# Editing a nanobody against a Bacillaceae group-specific protein

Target, a group-specific protein from Bacillaceae or one domain of it: MELPNGVTGFYEGNDEPPKMDSKQLKTLCFNYVKTNSGKILEVWEPREGTNFFNIEVNIQDRLFHILLNEHYPLLAFASDVTFAQINFIDEPLLSELFSSSYNVLKAEDLNNPLFVDQINNLNKAEVAQIKYWKPQRIGDVIFNFWD

Starting binder, a nanobody: QVQLQESGGGLVMTGGSLRLSCAVSGRGVGYLTFAWFRQAPGKEREFVSGMRWRNGTTYSADSVKDRFTISRDKTKNTVYLQMNSLKPEDTAVYYCAAGTRVTYRPLREPEDFDYWGQGTQVTVSS

Modelled complex:
């Protein structure tokens, strides 16, 4: 998978990529938890040092996170989110629900190593961040804590 | 990549007050949850008070919630524990800790914290 320009949230000058609107995702999550014995526990907006939305949910006694890249419709699920590492998982039923609106990424693909040919479209600011942070996985670039 | 250094411990009389400081350095501080733990001789490390750095939301153990206050100074990158109405039972080594987990749940277990200071001794005498 070749990463799109601006996916990291870093850009040169005034060339900030368009931002995703989280309203549709929140609406889908709210409707799902309402009919599936669940609750939205917290919503984390992309702010200082992250490039993704994070919706923490409890559904049928399973606690996990729904992650959406700030600039692209790249969506993932995680069992645990820490500053050091995101534990990506798959949620097949939610993946099917979201796939009409989002590119739902598989945990296997997100866990793949980062190779040079995947960053060819990234801008100079993004390449500088990759040199500094040295992310190990594709998922660590798409969903980052780089501040 | 996060470093924590406590200071402000010492000897104090029952009923007295003490303010502990935890100097924080490193990256990603805005996403961290901070907590104070304490450990008395022969006992396990126990949670005292915690705070989410981003919004200053705090929570404390029931045994101290009326007497101890966790706070922060963003300009000095410092976490504080103000301890009032101290009792001999408060005698312990106090540790500053920082956790990287992003969750709404209050983090209270030592396993939830990734970075620890070296501790500062607080002794409350009768």
């Amino acid at each position: 998978m070749e990463l799109p320009n601006g996916v990291t949230g870093f850009y040169e000058g005034n060339d900030e990529p368009p931002k995703m609107d989280s309203k549709q995702l929140k609406t889908l999550c709210f409707n799902y938890v309402k009919t599936n014995s669940g609750k939205i526990l917290e919503v984390w907006e992309p702010r200082e040092g992250t490039n993704f939305f994070n919706i923490e949910v409890n559904i049928q006694d399973r606690l996990f996170h729904i992650l959406l890249n700030e600039h692209y419709p790249l969506l993932a699920f995680a069992s645990d989110v820490t500053f050091a590492q995101i534990n990506f998982i798959d949620e097949p039923l939610l993946s099917e629900l979201f796939s009409s609106s989002y590119n739902v990424l598989k945990a296997e693909d997100l866990n793949n190593p980062l190779f040079v040919d995947q960053i060819n479209n990234l801008n100079k600011a993004e390449v500088a961040q990759i040199k500094y942070w040295k992310p190990q996985r594709i998922g660590d670039v798409i969903f980052n804590f780089w501040d | 990549q996060v470093q924590l250094q406590e200071s402000g411990g010492g000897l104090v009389m029952t009923g007295g007050s003490l303010r502990l400081s935890c100097a924080v350095s490193g990256r990603g501080v805005g996403y961290l949850t901070f907590a104070w733990f304490r450990q008395a001789p022969g006992k396990e490390r126990e949670f005292v008070s915690g705070m989410r750095w981003r919004n200053g939301t705090t929570y404390s153990a029931d045994s101290v919630k009326d007497r101890f206050t966790i706070s922060r100074d963003k300009t000095k990158n410092t976490v504080y524990l103000q301890m009032n109405s101290l009792k001999p039972e408060d005698t312990a080594v106090y540790y500053c800790a920082a956790g990287t987990r992003v969750t709404y749940r209050p983090l209270r277990e030592p396993e939830d914290f990734d970075y620890w200071g070296q501790g500062t001794q607080v002794t409350v005498s009768s």

Numbering is sequential along each chain rather than by an antibody scheme. All structures and binding changes were computed, not measured.

The site combined target strands, bearing W44, V81 and the acidic E42, E56 and D80, with loops bearing R47, T50 and F83. The binder's CDR3 ran alongside target V81 and F83, CDR1 reached T50 and W133, and CDR2 lay near R47.

## R54K/V102I

R54K/V102I was predicted to be favorable for binding. In CDR2, R54 had sat near the like charge of target R47, whereas lysine only grazed W44. In CDR3, isoleucine kept valine's packing against target W44 and V81 and its backbone hydrogen bond with V81, and also reached F145. Less repulsion or a better-filled hydrophobic patch could explain the gain. Both edits were carried forward.

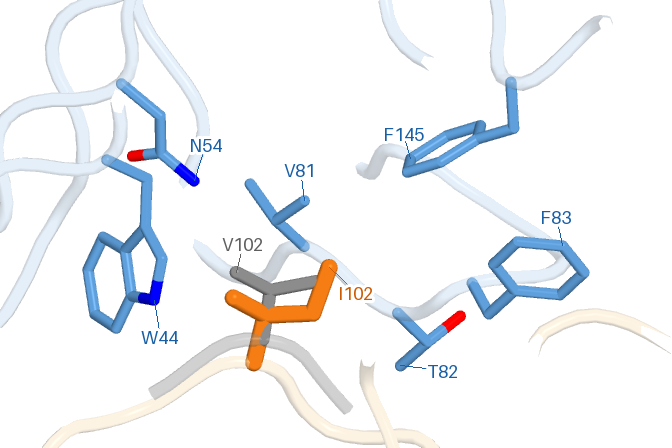
V102I among target W44, V81 and F145, with the old side chain gray, the new one orange and target residues blue. In every panel, a dashed line is a polar contact in that particular model; some don't hold up in repeat predictions, and the text doesn't count them.

## G30H/Y104R

After G30H/Y104R, the binder was expected to bind far more loosely. G30 in CDR1 had made no steady contact, while Y104 in CDR3 had packed against target L41 and E42 and hydrogen-bonded to E56 through its backbone. The variant could not be placed reliably, leaving the responsible edit unclear, and both were dropped.

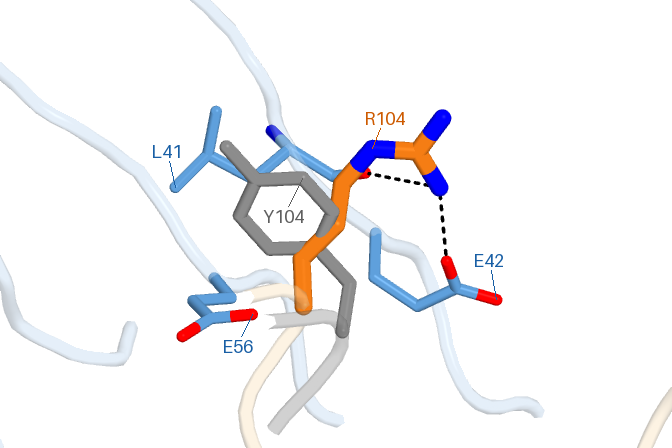
Y104R near target L41, E42 and E56.

## G28E/R52F

G28E/R52F appeared highly detrimental to predicted binding and was discarded. G28 in CDR1 had brushed target F83, and R52 in CDR2 had brushed E42 and W44. No dependable complex emerged. Glutamate may have crowded a space suited to glycine, or phenylalanine may have removed a useful charge near E42.

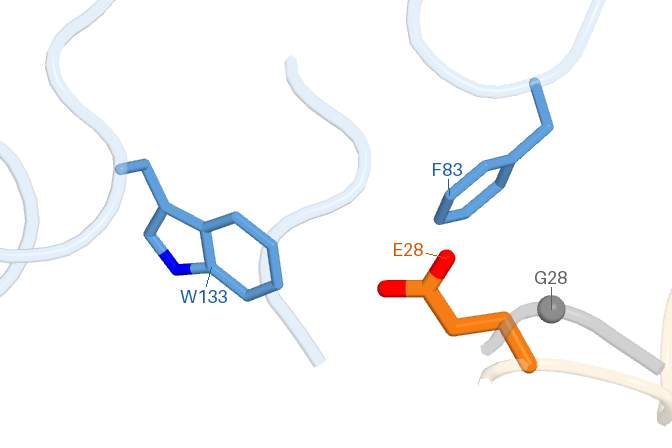
G28E near target F83 and W133.

## Y104F

Y104F was predicted to be unfavorable for binding and was not kept. Phenylalanine lacks only the hydroxyl of the tyrosine that lay against target L41 and E42, yet the binder's placement became uncertain. The bond to E56 had come from the backbone, so the old contacts do not readily explain the loss.

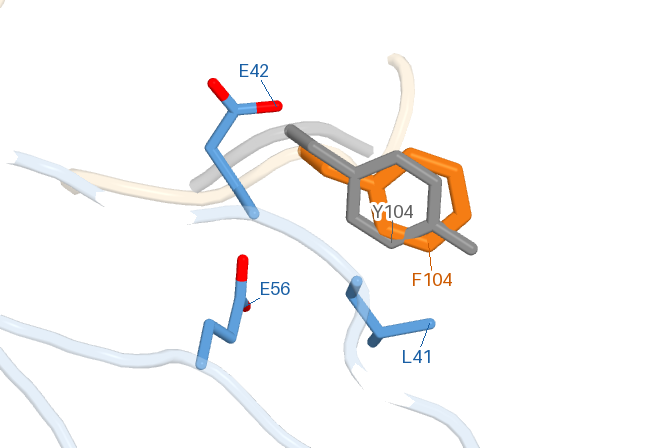
Y104F beside target L41, E42 and E56.

## G30H

After G30H alone, the binder was predicted to bind tighter. Where glycine had offered no side chain, histidine packed against target R47, although binder Y31 lost its hydrogen bond to that residue's backbone. An imidazole ring can lie against arginine, plausibly extending the interface. The edit was retained, casting suspicion on Y104R in the earlier pair.

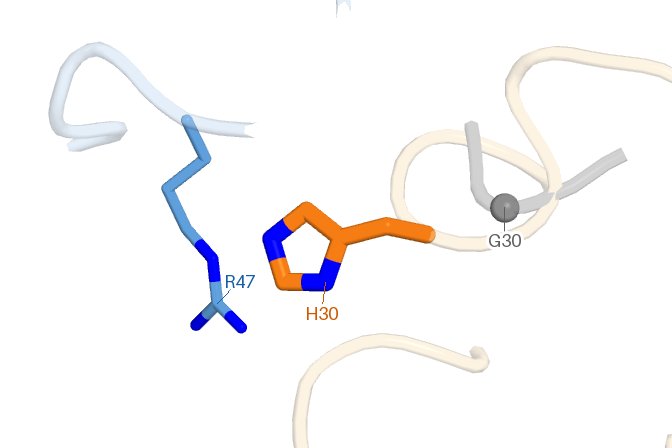
G30H beside target R47.

## R52I

R52I appeared strongly detrimental in the prediction and was rejected. In the best design so far, R52 formed a salt bridge with target E42; with isoleucine, no credible binding arrangement was found. As R52F also suggested, a hydrophobic side chain may be ill suited to this acidic neighborhood.

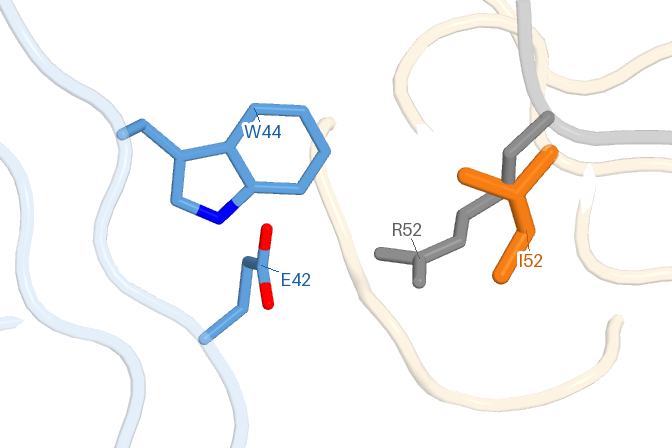
R52I near target E42 and W44.

## T100W/R105I

T100W/R105I was computed to be unfavorable for binding. In CDR3, tryptophan preserved threonine's backbone hydrogen bond and packing with target F83, while isoleucine reached L41 and L63, where arginine had made no steady contact. However, binder R52 lost its salt bridge and I102 lost contact with target T82. The added bulk may have shifted the interface, and neither edit was kept.

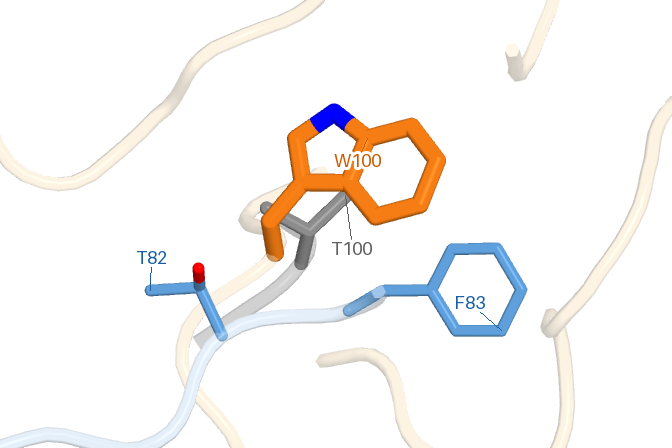
T100W beside target T82 and F83.

## R27K/R105W

After R27K/R105W, the binder was predicted to bind much more loosely. R27 in CDR1 had packed against target F83 and W133, hydrogen-bonded to the F145 backbone and paired with D147; R105 had no steady partner. The variant's position was unresolved. Lysine keeps the charge but lacks arginine's flat, multiply bonding tip, though the bulky tryptophan could equally have been responsible. Both edits were dropped.

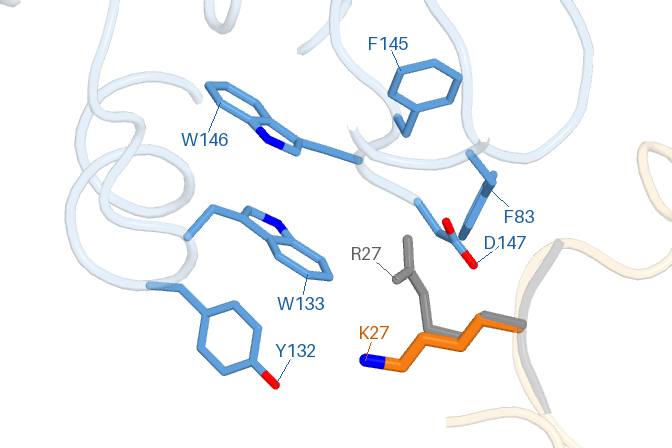
R27K laid onto the earlier design's pose, near target F83, W133, F145 and D147.

## Y104N

Y104N appeared inconsequential for predicted binding, so tyrosine stayed. Asparagine maintained the packing against target L41 and the backbone bond to E56, and added a hydrogen bond to L41's backbone. The ring was apparently dispensable; given the phenylalanine result, an uncharged polar group may matter more.

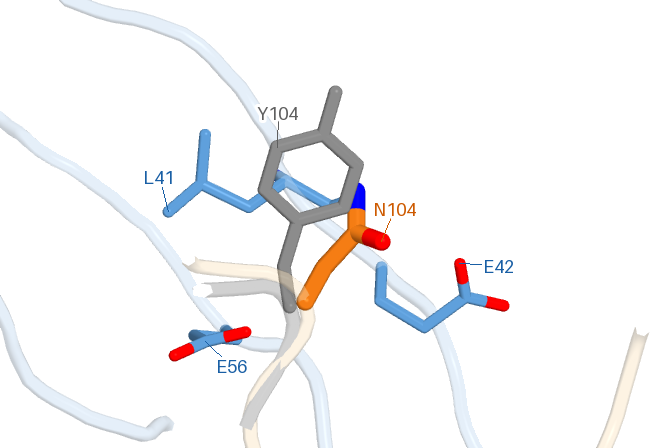
Y104N beside target L41, E42 and E56.

## Y31R

Y31R was predicted to be very unfavorable for binding and was set aside. This CDR1 tyrosine had packed against target W44, T50 and F83 and hydrogen-bonded to T50. Arginine yielded no trustworthy complex, perhaps because it replaced a fitted ring with a flexible, positive side chain near target R47.

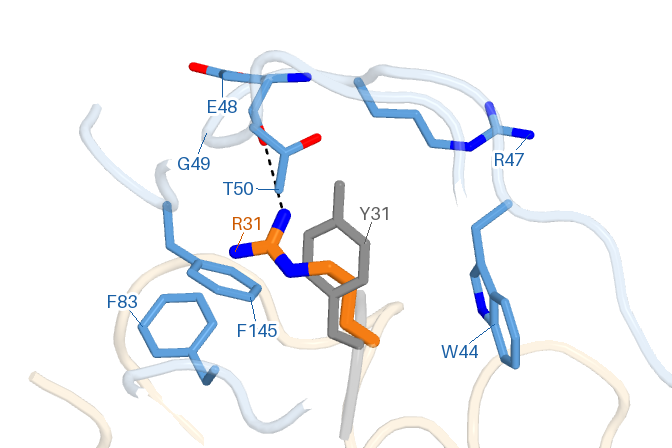
Y31R among target W44, R47, T50 and F83.

## T100S

After T100S, the binder was expected to bind tighter. Serine still packed against target F83, but its side chain now bonded to the F83 backbone, replacing threonine's backbone-to-backbone bond. Binder L32 gained contact with F83, and Y31 bonded to the backbone of target E45 and R47. Removing a methyl group may have let CDR1 settle, outweighing losses that included R52's salt bridge. The edit was carried forward.

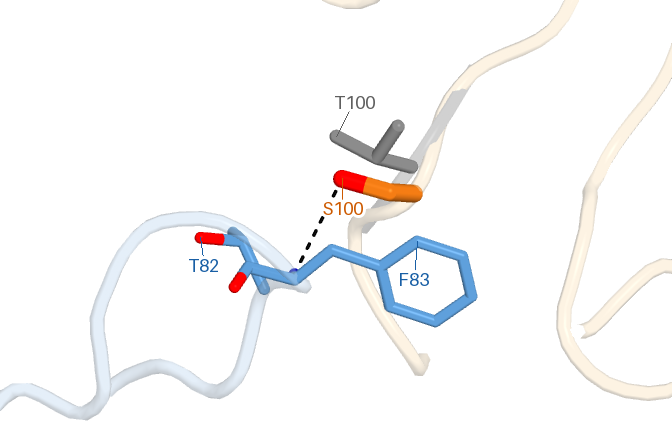
T100S beside target T82 and F83.

## Y104R

Y104R alone appeared severely detrimental to predicted binding and was discarded. Tyrosine had contacted target L41 and, through its backbone, E56; arginine left the binder without a well-defined placement. Nearby acidic residues were evidently not enough to make a positive charge welcome. This edit could account for the earlier G30H/Y104R result by itself.

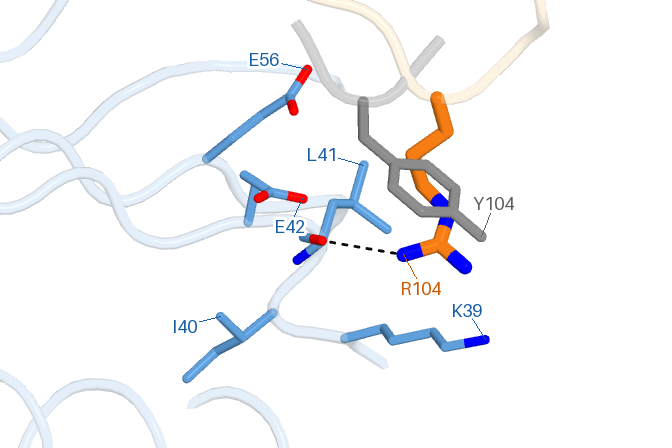
Y104R near target L41, E42 and E56.

## V29I/N55D

V29I/N55D was predicted to be favorable for binding, and both edits were retained. Neither valine nor isoleucine at CDR1 position 29 steadily touched the target, and aspartate in CDR2 gave up asparagine's glancing contact with target E42. Binder R52 regained its salt bridge with E42. Any benefit was probably indirect and cannot be assigned to either edit.

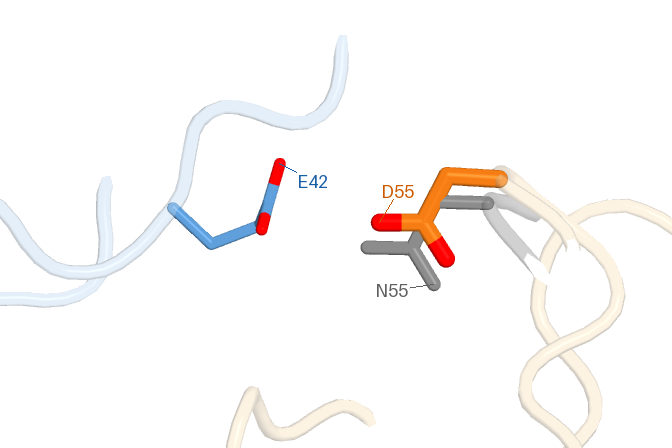
N55D near target E42.

## R101M/R105F

After R101M/R105F, the binder was predicted to bind far more loosely. In CDR3, R101 had packed against target D80 and T82 and formed a salt bridge with D80, while R105 now rested on L63. The variant could not be positioned with confidence. Methionine cannot supply that salt bridge, a plausible cause, although phenylalanine may have contributed. Neither edit was kept.

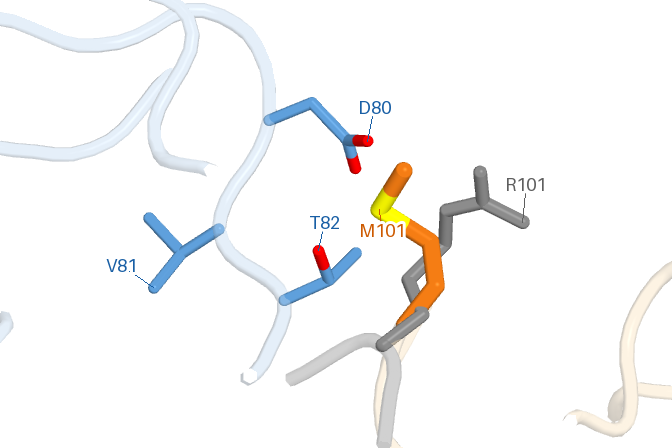
R101M laid onto the earlier design's pose, beside target D80, V81 and T82.

## K54R/S100T

K54R/S100T, restoring two starting residues, appeared detrimental to predicted binding and was dropped. Arginine kept the salt bridge with target E42 and packing on W44 that lysine had by then acquired, but lost its bond to the V43 backbone. Threonine restored the backbone pairing with target F83, while binder L32 lost F83 and Y31 lost W44 and E45. This partly reversed the changes seen with T100S, though arginine's share remains unknown.

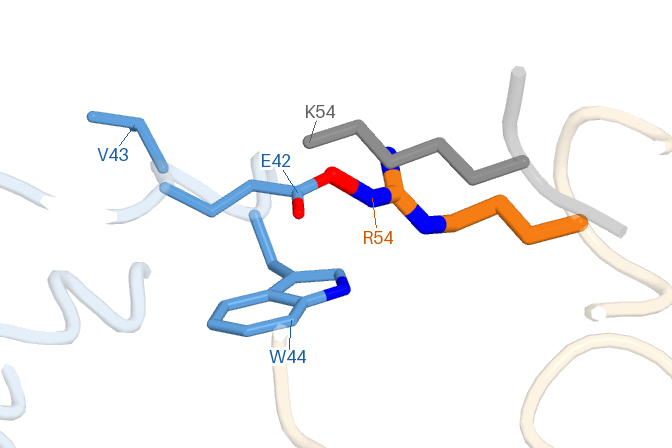
K54R beside target E42, V43 and W44.

## What the target wants from a binder

The best design overall carried V29I/G30H/R54K/N55D/T100S/V102I. It was predicted to bind far better than the start, with moderate confidence in the interface.

Final sequence: QVQLQESGGGLVMTGGSLRLSCAVSGRGIHYLTFAWFRQAPGKEREFVSGMRWKDGTTYSADSVKDRFTISRDKTKNTVYLQMNSLKPEDTAVYYCAAGSRITYRPLREPEDFDYWGQGTQVTVSS

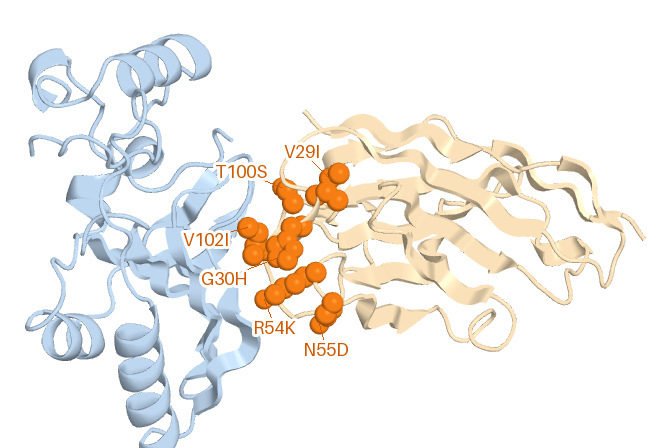
The final complex, with the target pale blue, the binder pale orange and side chains differing from the start as orange spheres.

The predictions favor a core in which binder Y31 and a branched hydrophobic residue at 102 cover target W44, with Y31 also reaching T50 and F83, and I102 reaching V81 and F145. Beside this core, they favor a small serine at binder 100 against target F83 and histidine at 30 against R47.

Positive binder residues meet the surrounding acids: R52 and K54 pair with target E42, R101 with D80 and R27 with D147, although only R52 was edited alone. Binder position 104, against target L41, suits the polar but uncharged tyrosine or asparagine.

The predictions argue against arginine at binder 31 or 104, phenylalanine at 104 and isoleucine at 52. Glutamate at 28, tryptophan at 100 and hydrophobic replacements at 101 or 105 also merit caution, though each fared poorly only as part of a pair.